# Designing a minibinder against a Gp37 family protein from Nostocales

Target sequence: MLTQIKSAIALHLQPLSDRAKIIADDTDGEAGSKSQVRADYTIRIGYGSTTFTPPSTTETVGLQQGDRTFQISIEVKDFRNEDKTVQLLEDVENLLMGFHPCVKGVIGEIYLESDRFMKSDQGIYFYIVNVSVPCIIVKR

Starting binder sequence: GIRLLPYPFDADDEEDAIAYAAGVAFRNGAETIAGIEALYERFKREDRDEPDYDKTVKAFEALLAFLRRNAQ

All structures and effects on binding described here are computed, not measured by experiment.

## Round 1: G23V

Gly23, in the binder's first helix, only grazes the target's Ile107 and Ile136. How would you describe the predicted impact of G23V on binding?

Result: Negligible, most likely. The starting design remains the baseline.

Val23 rests against the target's Ile107, while binder Leu5 loses that residue and other contacts shift. The added nonpolar contact may simply be traded for others.

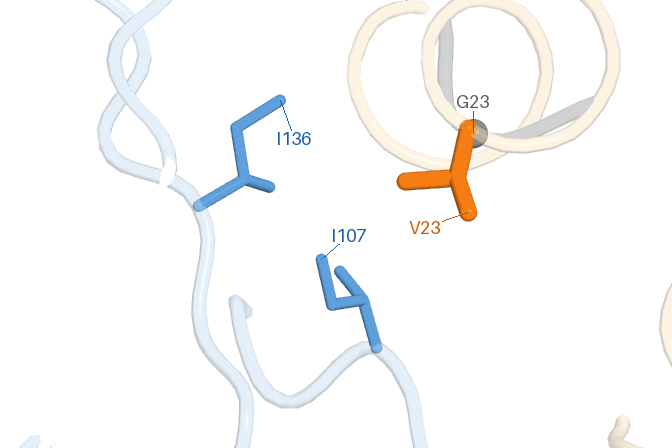
G23V near target Ile107 and Ile136, with the old binder laid onto the new pose, the old side chain in gray, the new in orange and target residues in blue. In every panel, a dashed line is a polar contact in that particular model; the discussion ignores those that don't recur across predictions.

## Round 2: F26H

Phe26, also in the binder's first helix, lies against the target's Leu63, Gln65 and Ile136. Is predicted binding up, down or flat after F26H?

Result: Flat. The baseline stays.

His26 keeps the target's Gln65 and reaches Ile107, but gives up Leu63 and Ile136. A smaller, more polar ring seems tolerable, perhaps because it finds another partner.

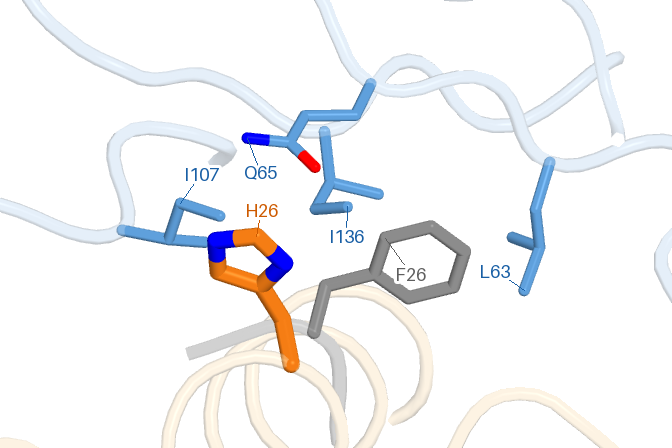
F26H with target Leu63, Gln65, Ile107 and Ile136.

## Round 3: F66W

Phe66, in the binder's third helix, makes only glancing contact with the target's Gly62, Leu63 and Lys139. How does the F66W variant stack up against the baseline on predicted binding?

Result: Ahead of it. F66W joins the baseline.

Trp66 settles onto the target's Gly62 and Leu63. Glycine has no side chain, leaving a surface that a broad ring can cover, and tryptophan probably spans a gap that phenylalanine left open.

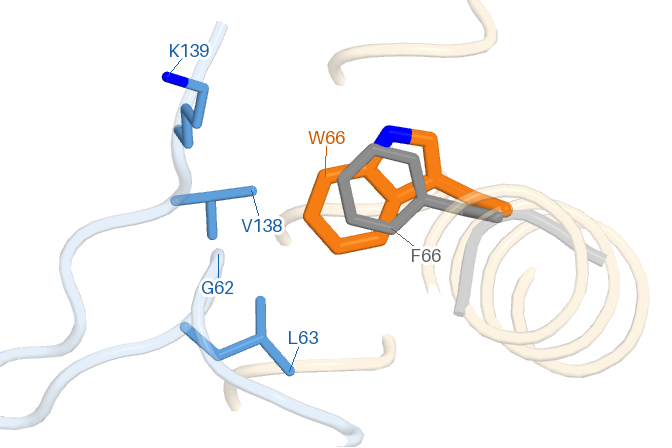
F66W with target Gly62, Leu63, Val138 and Lys139.

## Round 4: A19E

Ala19, in the binder's first helix, just brushes the target's Val138. Does A19E improve or worsen predicted binding?

Result: It improves it, and A19E is carried forward.

Glu19 makes fuller contact with the target's Val138. No salt bridge appears, so the benefit may come from glutamate's longer carbon stem lying against the valine.

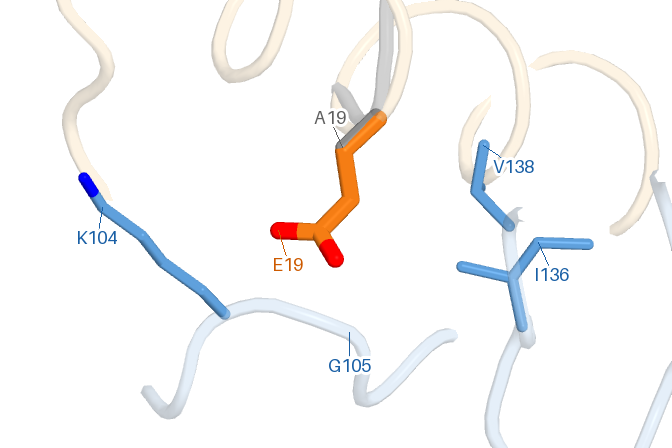
A19E with target Lys104, Gly105, Ile136 and Val138.

## Round 5: W66V

In the current baseline, binder Trp66 covers the target's Gly62, Leu63 and Val138. What impact would you expect W66V to have on binding?

Result: Strongly negative, most likely. Trp66 stays.

The variant has no reliably predicted binding arrangement, so its contacts cannot be read. Valine is probably too short to reach across this patch, which fits tryptophan also outperforming phenylalanine.

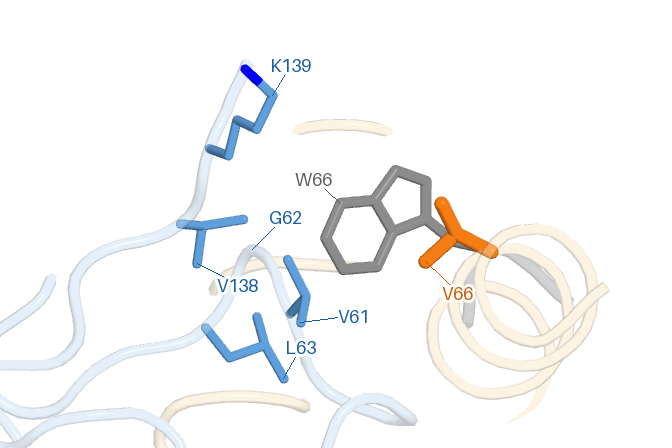
W66V laid onto the earlier design's pose, near target Gly62, Leu63 and Val138.

## Round 6: R27W

Arg27, in the binder's first helix, forms a salt bridge with the target's Glu109 and a hydrogen bond to the backbone of Ile107. After R27W, does predicted binding rise, fall or hold?

Result: It falls a long way. Arg27 is retained.

Trp27 lies against the target's His100, Ile107 and Gly108, but both polar links are gone. A bulky ring apparently cannot make up for a positive group that serves an acid and a backbone oxygen at once.

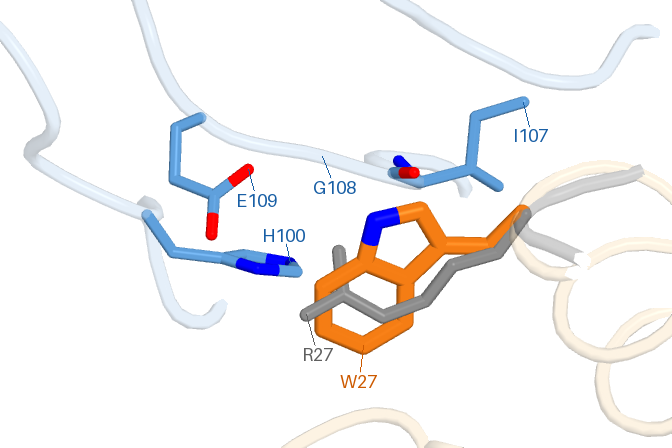
R27W with target His100, Ile107, Gly108 and Glu109.

## Round 7: L67Y

Leu67, in the binder's third helix, sits against the target's Thr60 and Leu63. Where does the L67Y variant stand against the baseline on predicted binding?

Result: Far behind it. Leu67 stays.

Tyr67 keeps both partners and adds the target's Glu59, so the contacts alone do not explain the drop. Its rigid ring and polar hydroxyl may fit this spot less comfortably than leucine.

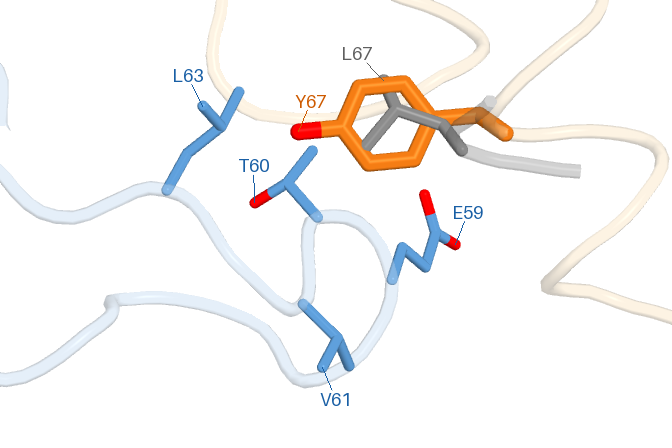
L67Y with target Glu59, Thr60, Val61 and Leu63.

## Round 8: I18F

Ile18, in the binder's first helix, skims the target's Val138. Can you tell whether I18F improves or worsens predicted binding?

Result: It worsens it. The baseline keeps Ile18.

Phe18 reaches the target's Leu63 and Val138, but binder Trp66 loses Gly62 and binder Leu67 loses Leu63. The new ring seems to crowd neighbours that already cover this surface.

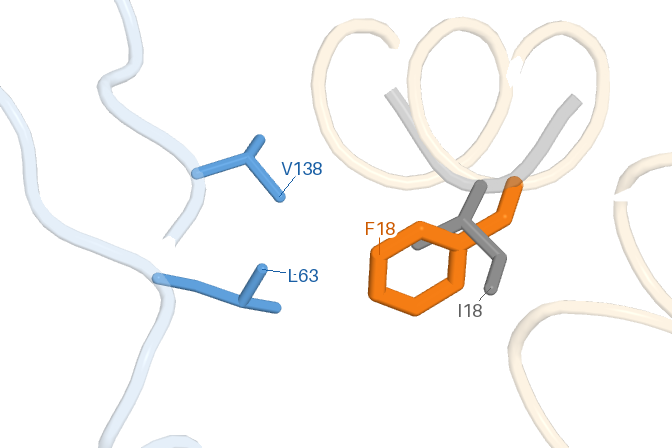
I18F with target Leu63 and Val138.

## Round 9: Y7D

Tyr7, in the binder's opening loop, rests on the target's Val103 and Lys104 and hydrogen-bonds to the backbone of Gly105. How would you describe the expected effect of Y7D on binding?

Result: Negative, most likely. Tyr7 stays.

Asp7 instead hydrogen-bonds to the target's His100 and touches Cys102, which binder Pro6 lets go. Binder Glu19 gains a salt bridge with target Arg140. These gains apparently do not replace tyrosine's pairing of a broad ring with a far-reaching hydroxyl.

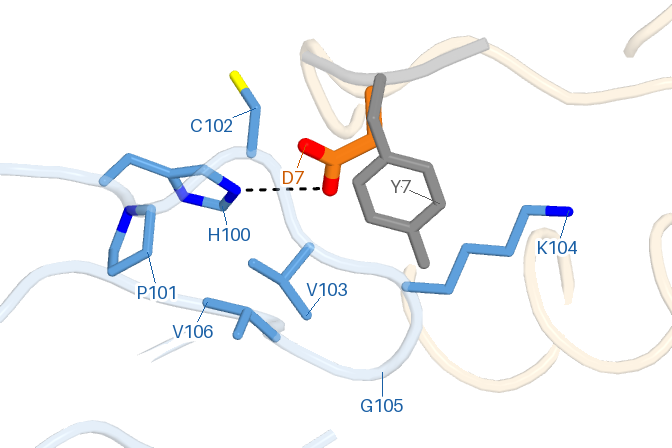
Y7D beside the target loop from His100 to Val106.

## Round 10: A22E

Ala22, in the binder's first helix, meets the target's Leu63. Up, down or flat: where does predicted binding go after A22E?

Result: Sharply down. Ala22 remains.

No dependable model of the complex emerges. Glutamate would plausibly force both extra bulk and a charge into a close, nonpolar contact.

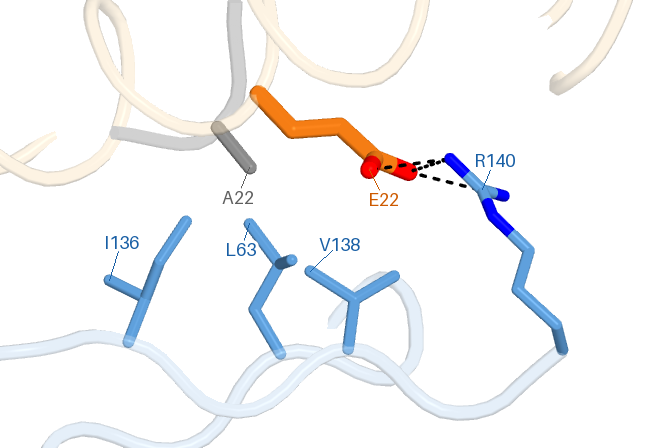
A22E with target Leu63, Ile136, Val138 and Arg140.

## Round 11: E15H

Glu15, in the binder's first helix, forms a salt bridge with the target's Arg140. How does the E15H variant compare with the baseline on predicted binding?

Result: It comes out ahead. E15H joins F66W and A19E in the baseline.

His15 lies against the target's Val138 and Arg140 and hydrogen-bonds to the arginine, while binder Pro6 loses target Cys102. A ring offering both surface contact and a polar link may be worth more than an exposed charge pair, which competes with water.

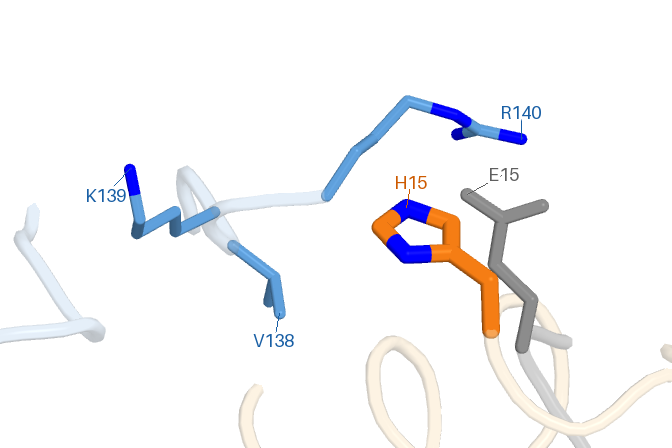
E15H with target Val138, Lys139 and Arg140.

## Round 12: F26Y

Binder Phe26 still contacts the target's Leu63, Gln65 and Ile136. Would you expect F26Y to improve or worsen binding?

Result: Neither; the prediction looks neutral. Phe26 stays.

Tyr26 keeps the same partners, and its hydroxyl adds no hydrogen bond to the target. Together with the histidine result, this suggests that the site accepts several kinds of aromatic ring.

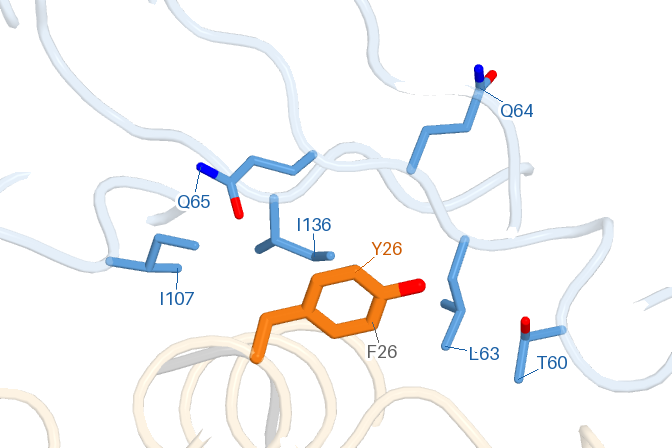
F26Y with target Leu63, Gln65, Ile107 and Ile136.

## Round 13: A22L

Binder Ala22 now touches the target's Ile136 as well as Leu63. What is the predicted impact of A22L on binding?

Result: Strongly negative, most likely. Ala22 is kept.

As with glutamate, the binder cannot be placed on the target with any certainty. Leucine is uncharged and nonpolar, so size is the likelier shared problem: the helix seems to sit too close for a large side chain.

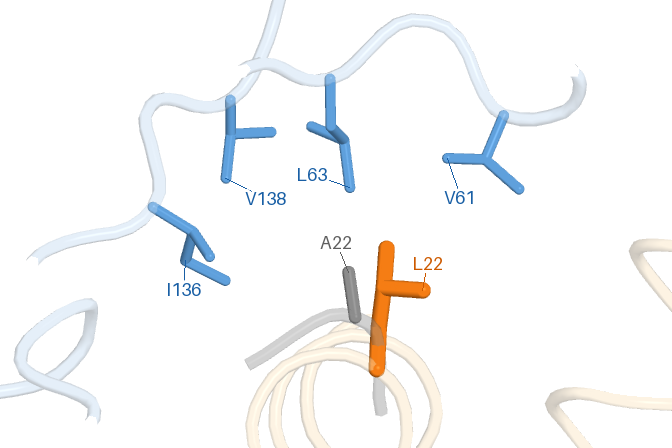
A22L with target Val61, Leu63, Ile136 and Val138.

## Round 14: L5Y

Leu5, in the binder's opening loop, leans on the target's Ile107. Is binding predicted to be up, down or flat after L5Y?

Result: Down, by a wide margin. Leu5 stays.

Tyr5 contacts the target's Val106 and Ile107 and hydrogen-bonds to the Val106 backbone. The binder's helices gain contacts too, but its loop suffers: Arg3 loses its salt bridge to target Glu109, Pro6 leaves target His100, and Tyr7 loses its hydrogen bond to target Gly105. Accommodating the ring probably displaces the loop.

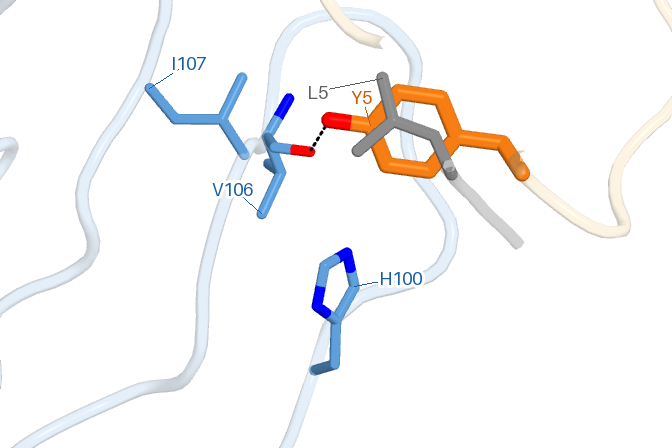
L5Y with target His100, Val106 and Ile107.

## Round 15: T56I

Thr56, in the binder's third helix, has no consistent contact with the target. How does the T56I variant measure up to the baseline on predicted binding?

Result: Roughly level. The baseline is unchanged.

Ile56 also stays clear of the target, which probably explains the indifference. Elsewhere, binder Glu19 gains target Gly105, and binder Arg3 loses its salt bridge to target Glu109.

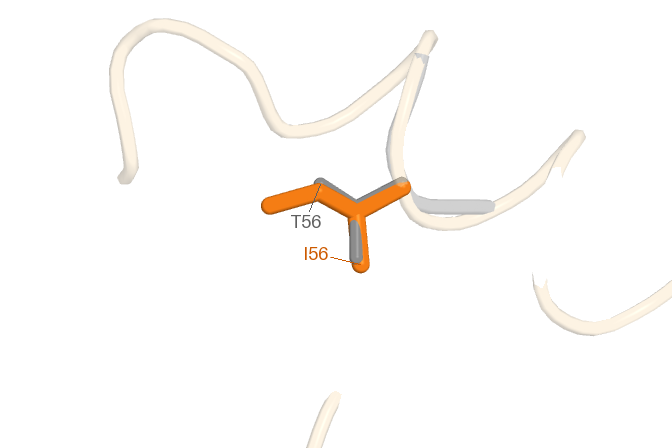
T56I, with no target residue close enough to be drawn.

## Round 16: D16E

Asp16, in the binder's first helix, lies against the target's Lys104 and forms a salt bridge with it. Does D16E make predicted binding better or worse?

Result: Neither; it looks neutral. Asp16 stays.

Glu16 preserves both interactions, and binder Glu19 picks up target Gly105. The flexible lysine can presumably meet an acid of either length.

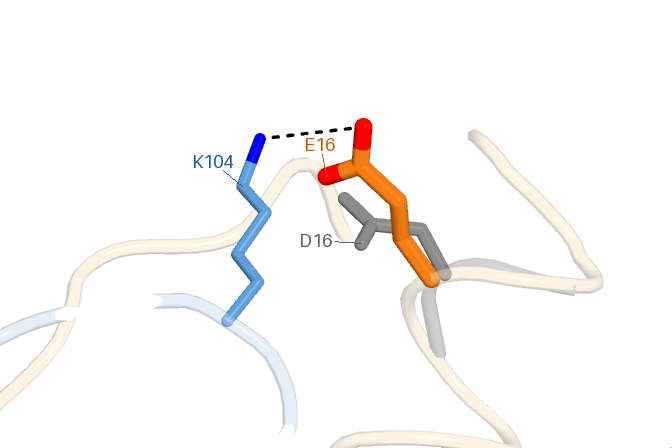
D16E with target Lys104.

## Round 17: L5Q

Binder Leu5 still rests on the target's Ile107. How would you describe the predicted effect of L5Q on binding?

Result: Negative, most likely. Leu5 is retained.

Gln5 keeps the target's Ile107 and hydrogen-bonds to His100. Binder Arg27 also bonds to that histidine, and binder Pro6 regains target Cys102. These gains do not explain the decline, though a polar amide may suit isoleucine less well than leucine does.

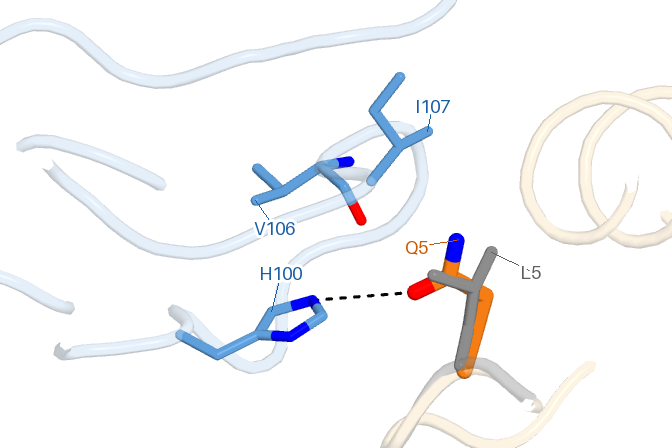
L5Q with target His100, Val106 and Ile107.

## What this target wants from a binder

The best design overall carries E15H, A19E and F66W. It is predicted to bind far better than the starting design, with a confidently modelled interface.

Final binder sequence: GIRLLPYPFDADDEHDAIEYAAGVAFRNGAETIAGIEALYERFKREDRDEPDYDKTVKAFEALLAWLRRNAQ

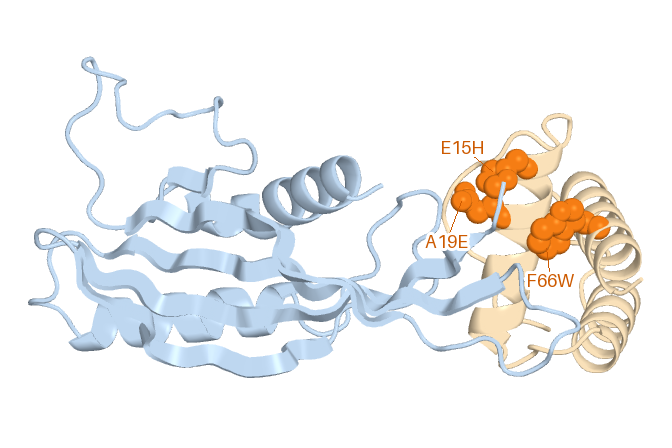
The final complex, with the target in pale blue, the binder in pale orange and the side chains that differ from the start as orange spheres.

The predictions favor close coverage of the target's nonpolar patch at Leu63, Ile136 and Val138. On the binder, that means a large tryptophan at 66, leucine at 67, a small alanine at 22 and an aromatic ring at 26. At the patch's edge, they favor binder Glu19 against target Val138 and binder His15 against target Val138 and Arg140.

Along the target's loop from His100 to Glu109, they favor leucine at binder position 5, tyrosine at 7 and arginine at 27. Either acid serves at binder position 16, opposite target Lys104. Binder Arg3, Pro6, Glu31 and Ile33 also contact the target, the last two through backbone hydrogen bonds to Thr60 and Glu59, but none was varied.

The predictions argue against enlarging binder position 22, shrinking 66, introducing bulky rings at 5, 18, 27 or 67, and placing glutamine at 5 or aspartate at 7. Several of those replacements add contacts yet lower predicted binding, so a new contact has to be weighed against how well it fits and what it displaces.